The starting design, an 87-residue minibinder, sat with its strand paired to a strand of the target, the divalent cation tolerance protein CutA from Actinospica, and its helices lying across the neighbouring strands.

Target sequence: MDDCVMIIAGFPSEDDAHSAVHAAVADEAAARARLLGKRLTTWRGPDGRTTEEFEWTAAFETVILKRADVAGLIRRFHGNADTAACASVRNGESDYQTWVHSATGT

Starting binder sequence: SKSLEELKEIVREILPGATEEQLEFAREVSNALYELTKAGPRKVIIFEMPITEETRKVADPIYDALKKSENNNLLIKAFLEVLKELQ

Here is the predicted structure of the unmutated complex.
């Protein structure tokens, strides 16, 4: 039996997140998927100005074998025409420090 | 809307009696959510973390709290602060 994983991703709209959640379960890529809510994201746009936007978070429960299928659905429904590189962070032996070092390149 | 201190009390209600495995999962989720607040809208960022029957029990109330919040930013901060207190 494959180990279970939780996958968390953000979406630029509620409709995109909802579509990804629905498709993940309908395609049997995830056993359960949930729309969690929205967060305010503050970032410096390409013009140098501070920008604020809401993003919607979804969580997906699946098996390691299906994680690429879930990632593919997330990319498909993200709604951003310029899809940026996907970063995956795994905490295998539950080592929080290893995850932080991966995210910070240390 | 709720203050940071009120949200921290909600978080403390979620976590009492949590095992060390459950607390580590809560830290992983909270850090993932925090990292998402710093990413721009042009990035597809995916966080993966192992889940077990035991850690799922703490995942559900965390996600219910996030779903009920109008804006998750302060709630994420509350999680990070309470989890730091519990180290």
């Amino acid at each position: 039996m494959d180990d279970c994983v939780m996958i968390i991703a953000g979406f630029p709209s509620e409709d995109d997140a909802h579509s990804a959640v629905h498709a993940a379960v309908a395609d049997e890529a995830a056993a359960r998927a949930r729309l969690l809510g929205k967060r305010l994201t503050t970032w410096r746009g390409p013009d140098g100005r501070t920008t604020e936007e809401f993003e919607w978070t979804a969580a997906f429960e699946t098996v390691i074998l299906k994680r690429a299928d879930v990632a593919g659905l997330i990319r498909r429904f993200h709604g951003n025409a310029d899809t940026a590189a996907c970063a995956s962070v795994r905490n295998g032996e539950s080592d929080y420090q290893t995850w932080v070092h991966s995210a910070t390149g240390t | 809307s709720k203050s940071l201190e009120e949200l921290k009390e909600i978080v403390r209600e979620i976590l009492p009696g949590a095992t060390e495995e459950q607390l580590e999962f809560a830290r992983e989720v909270s850090n993932a959510l925090y990292e998402l607040t710093k990413a721009g809208p042009r990035k597809v960022i995916i966080f993966e973390m192992p889940i077990t029957e035991e850690t799922r029990k703490v995942a559900d109330p965390i996600y219910d709290a996030l779903k009920k919040s109008e804006n998750n930013n302060l709630l994420i901060k509350a999680f990070l602060e309470v989890l730091k207190e519990l180290q």

All structures and binding effects here are computed predictions, not experimental findings.

Binder F47, M49 and I51 made backbone hydrogen bonds with target I8, M6 and C4. Binder V44 and I46 leaned on the target around I74 and H78, and binder E48 formed a salt bridge with target R67. From the binder's third helix, Y63 rested on target M6, R34, L36 and A59, while D60 paired with target R32 and R34.

The first design carried F47Y, and honestly, the prediction looked like a wash. The tyrosine kept the backbone bond to target I8 and picked up contact with target V89, but the added hydroxyl brought no evident benefit. The starting design remained the incumbent, the best so far.

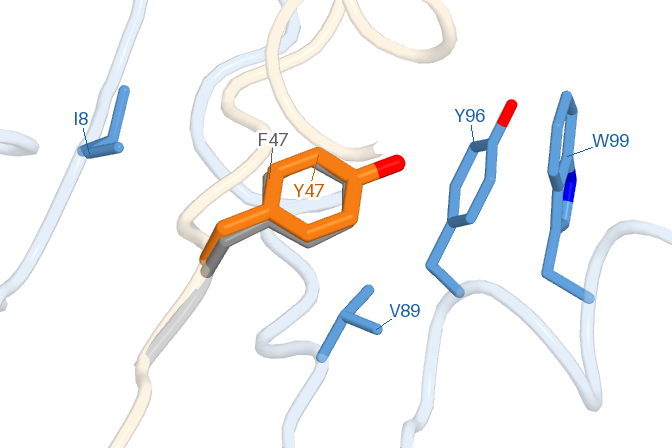
F47Y near target I8, V89, Y96 and W99, with the old side chain gray, the new one orange and target residues blue. Dashes in these pictures mark polar contacts in a single prediction; the text counts only contacts that most of the models share.

The V44I and Y63F variant was predicted to bind more strongly than the incumbent. On the binder's strand, the larger I44 kept target H78, added R75 and A84, and made a backbone bond to A85. F63 retained the tyrosine's partners and also reached target I8. Both changes plausibly improved nonpolar packing, though the credit could not be divided. Both were carried forward.

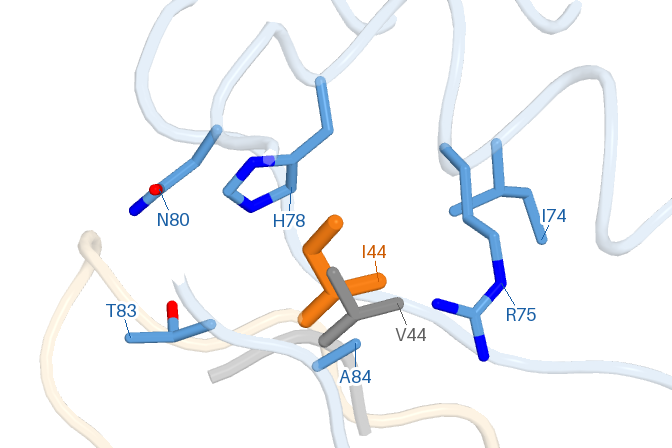
V44I beside target I74, R75, H78 and A84.

Carrying L33E and K67H, the modelled complex appeared far less stable than the incumbent, and the binder could not be placed reliably. L33, in its second helix, had only grazed target I8, R39 and T57, while K67, in its third, had rested on target L36. Either substitution could have been responsible.

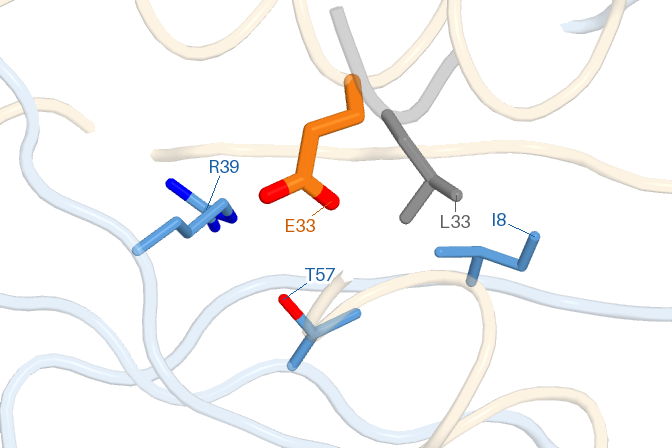
L33E laid onto the earlier design's pose, near target I8, R39 and T57.

The I51H and N73D mutant looked like a large step backward in the prediction, with no trustworthy pose. Binder I51, in a loop, had covered target C4, V5 and M6, and N73, in the fourth helix, had hydrogen-bonded to the backbone of target L40. Histidine is more polar than isoleucine, and aspartate lacks asparagine's hydrogen-bond donor, so either contact may have suffered.

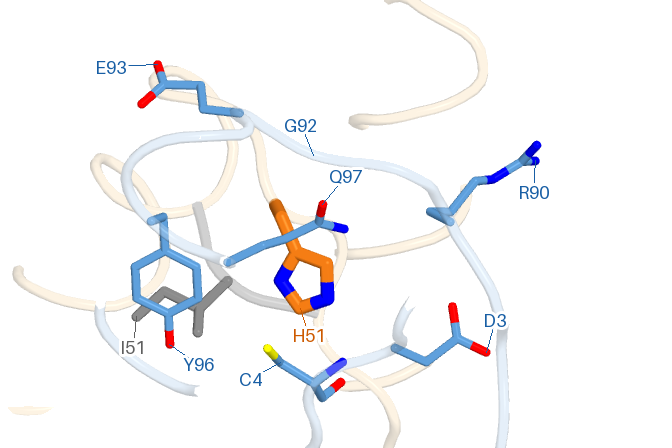
I51H near target D3, C4, R90 and Y96.

With I44M and K67L, computed binding was weaker than the incumbent's. M44 kept the isoleucine's contacts and added target I74, while L67 traded packing against target L36 for a backbone bond to it. Elsewhere, binder F63 lost target I8 and binder R56 lost its salt bridge to target E61, which may have outweighed the gains.

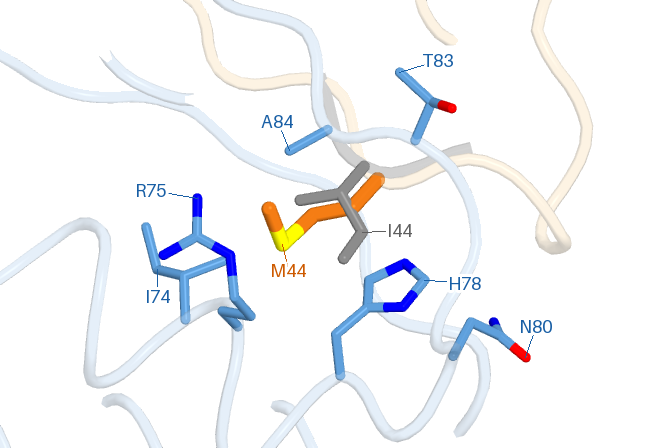
I44M among target I74, R75, H78 and A84.

Carrying I46V alongside K67L, the predicted complex appeared about as stable as the incumbent, which stayed. The shorter valine on the binder's strand held target I74, lost A71 and C86, and gained a backbone bond to V89. L67 behaved as before, which hinted that methionine had caused the previous decline, although compensation by valine was also possible.

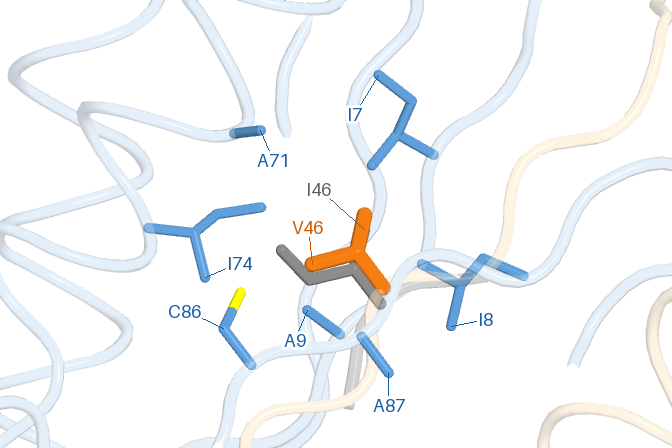
I46V beside target A71, I74, C86 and A87.

The I45M and P50K mutant honestly looked like an improvement in the model. At the end of the binder's strand, proline had hardly engaged the target, whereas lysine formed a salt bridge with target D3. Position 45 made only glancing contact before and after. The charge pair was the more obvious explanation, but it was never isolated. This design became the incumbent.

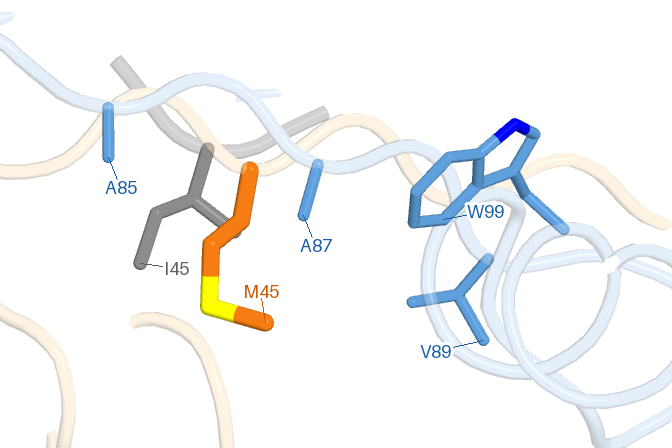
I45M near target A85, A87, V89 and W99.

For the P41W variant, predicted binding was far weaker than the incumbent's. In this binder loop, tryptophan still touched target P12, W43, E53 and E55, but a hydrogen bond to E53 replaced the backbone bond to N80. Binder E48 also lost its backbone pairing with target V89. The compact, rigid proline may have helped position the strand that followed.

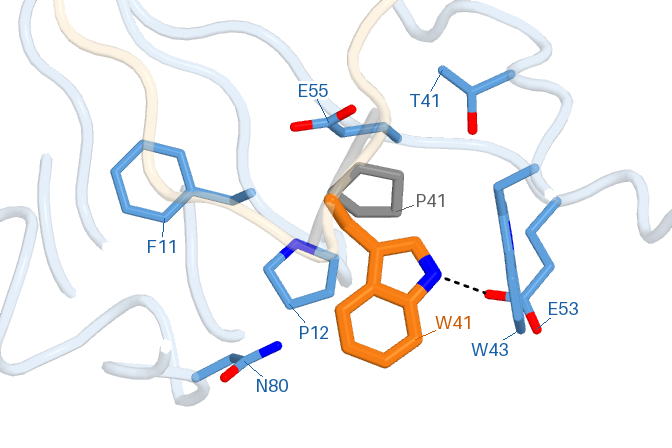
P41W among target P12, W43, E53, E55 and N80.

With R42M and F63W, the computed complex appeared far less stable than the incumbent. Binder loop residue 42 still touched target W43, and W63 kept all the phenylalanine's partners, so the local contacts did not explain the drop. Binder I44, however, slipped from target A81, A84 and C86 toward R75, suggesting a change in seating.

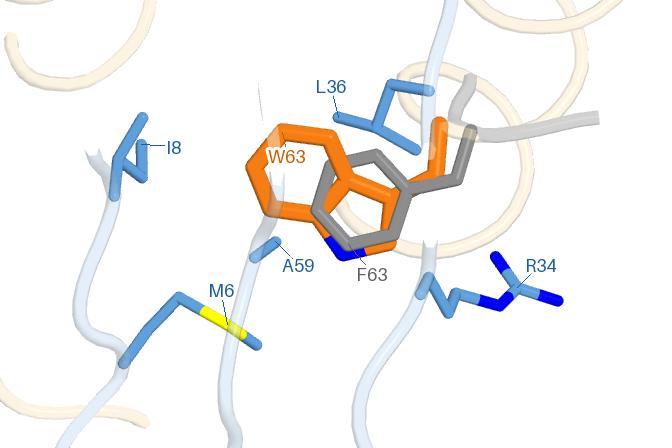
F63W against target M6, I8, R34, L36 and A59.

On its own, L33E looked like a large predicted step backward from the incumbent. Again no dependable pose emerged, so the glutamate was sufficient without K67H. Since the leucine only brushed the target, lost contacts seemed an unlikely cause. More probably, a charge was poorly tolerated in a sheltered spot supporting the binder's fold.

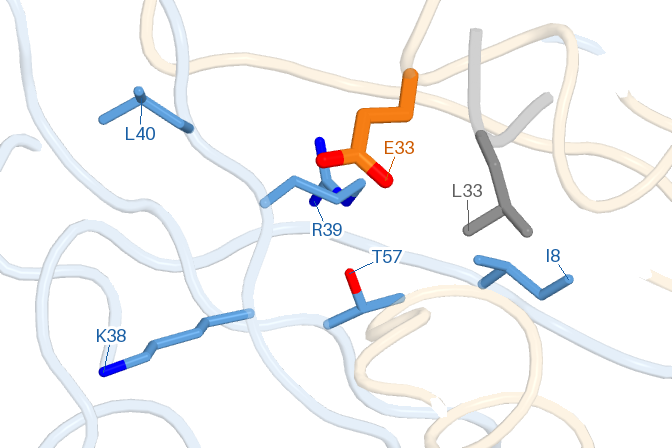
L33E superimposed on the earlier design's pose, near target I8, K38, R39, L40 and T57.

The I44L and M45K variant was expected to bind less strongly than the incumbent. L44 paired with the backbone of target D82 instead of A85 and A87, and binder I46 lost its bond to target V89, as though the strand pairing had shifted. K45 remained marginal to the interface. Either the altered branching at 44 or a charge near target I8 could have been to blame.

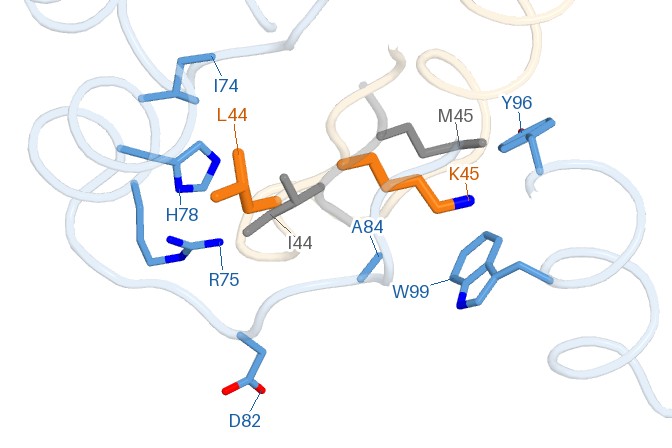
I44L and M45K near target I74, H78, D82, A84 and W99.

Carrying F47Q and N71Q, the modelled complex appeared less stable than the incumbent. Q47 kept the backbone bond to target I8 but lost the packing that phenylalanine by then made against target V89. Binder loop residue 71 went from faint contact to nothing persistent. The missing ring seemed the likelier cause, given that tyrosine had been tolerated.

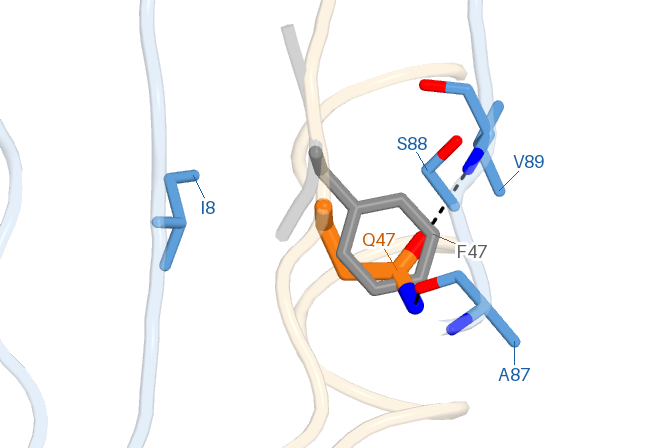
F47Q beside target I8, A87, S88 and V89.

Frankly, the F63N mutant looked like a step backward in the prediction. Phenylalanine had spanned target M6, I8, R34, L36 and A59, and asparagine reached only L36. A new salt bridge from binder D64 to target R34 did not make up the difference. This largely nonpolar patch apparently needed more cover than a small amide offered.

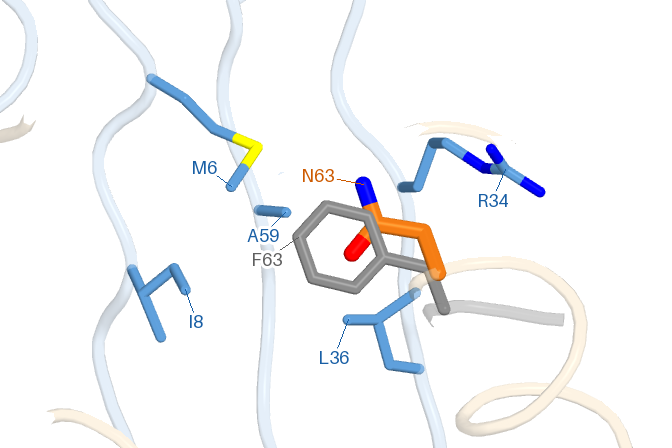
F63N facing target M6, I8, R34, L36 and A59.

For G40P with N71F, both in binder loops, computed binding was weaker than the incumbent's. F71 gained packing against target K38 and F54, but P40 made no lasting contact, and neighbouring P41 lost its backbone bond to target N80. Proline may have blocked a conformation that glycine allowed, though neither substitution was tested alone.

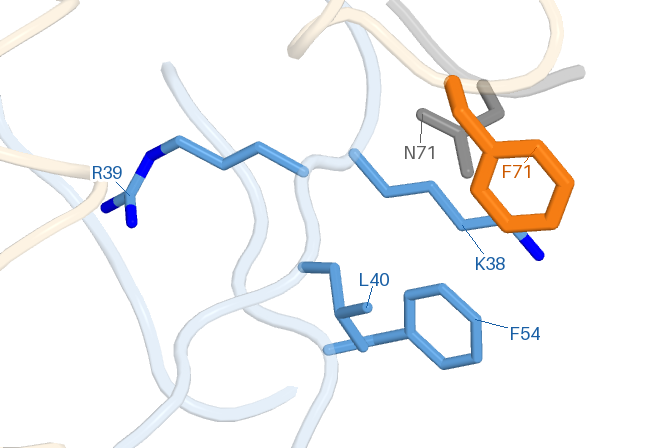
N71F near target K38, R39, L40 and F54.

Carrying E48L, the predicted complex appeared far less stable than the incumbent, and its arrangement was uncertain. The glutamate on the binder's strand had formed salt bridges with target R67 and R90, besides touching I7 and pairing with the V89 backbone. Leucine could offer those arginines no countercharge, which probably explained the loss.

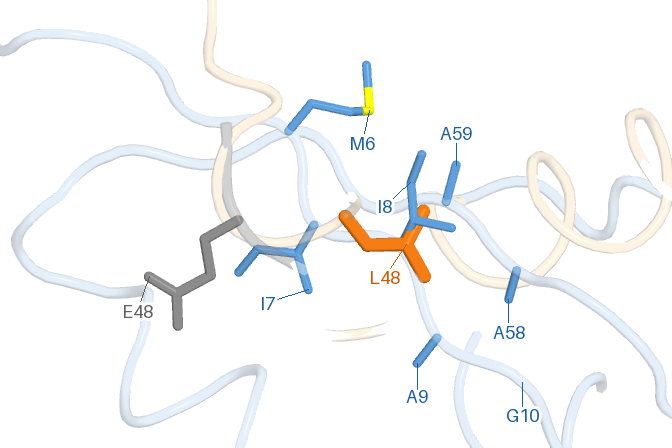
E48L laid onto the earlier design's pose, near target M6, I7, I8 and A59.

The N72Q mutant looked like an improvement in the model. In the binder's fourth helix, glutamine still lay against target K38 and R39, but hydrogen-bonded to the backbone of target L36 in place of the earlier backbone pairing with K38. Binder T37 also gained a backbone bond to target T42. The extra methylene presumably gave the amide useful reach, and this design became the incumbent.

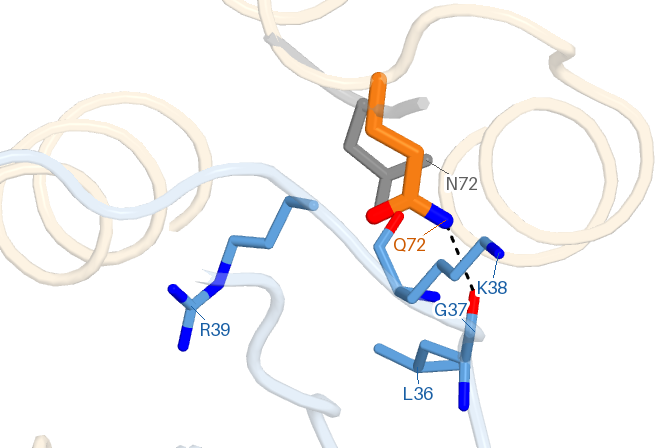
N72Q beside target L36, G37, K38 and R39.

The L36W and R42L variant was predicted to bind far less strongly than the incumbent. In the binder's second helix, W36 added contacts with target G10 and T57 but lost the backbone bond to R39. L42 touched target T83 instead of pairing with A85, and binder I44 and I46 lost backbone bonds to target A87 and V89. The bulky ring may have pried the strands apart, though R42L could also have contributed.

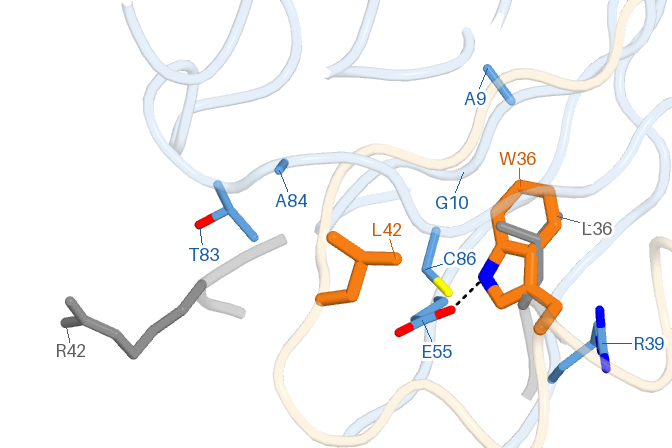
L36W and R42L near target A9, G10, R39, T83 and A84.

The best design overall carried V44I, I45M, P50K, Y63F and N72Q. It was predicted to bind far better than the starting design, with a confidently modelled interface.

Its sequence: SKSLEELKEIVREILPGATEEQLEFAREVSNALYELTKAGPRKIMIFEMKITEETRKVADPIFDALKKSENQNLLIKAFLEVLKELQ

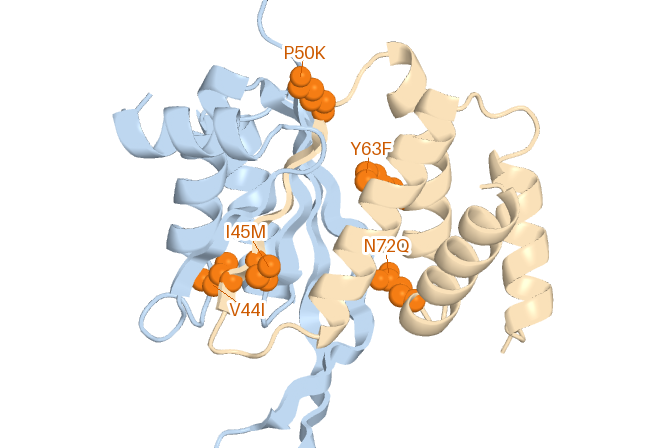
The whole final complex, with the target pale blue, the binder pale orange and side chains that differ from the start as orange spheres.

The predictions favored a binder whose residues 42 to 51 paired by backbone with target C4 to I8 and A85 to N91. Along that stretch they preferred isoleucine at 44, isoleucine or valine at 46, an aromatic ring at 47, a hydrophobe at 51 and, most clearly, glutamate at 48 between target R67 and R90. Methionine at 45 and lysine at 50 helped as a pair, although the salt bridge to target D3 was not evident in the final model. On the binder's helices, they favored phenylalanine at 63 over the nonpolar patch and glutamine at 72 within reach of the target backbone, with D60 and N73 retained as polar contacts.

They disfavored glutamate at binder position 33, tryptophan in place of P41, leucine at 48 and a small polar residue at 63. Tryptophan at 36 or 63 and proline at 40 also looked worth avoiding, though each was tried only with a second substitution. Added bulk generally did not pay when it came with lost backbone pairing.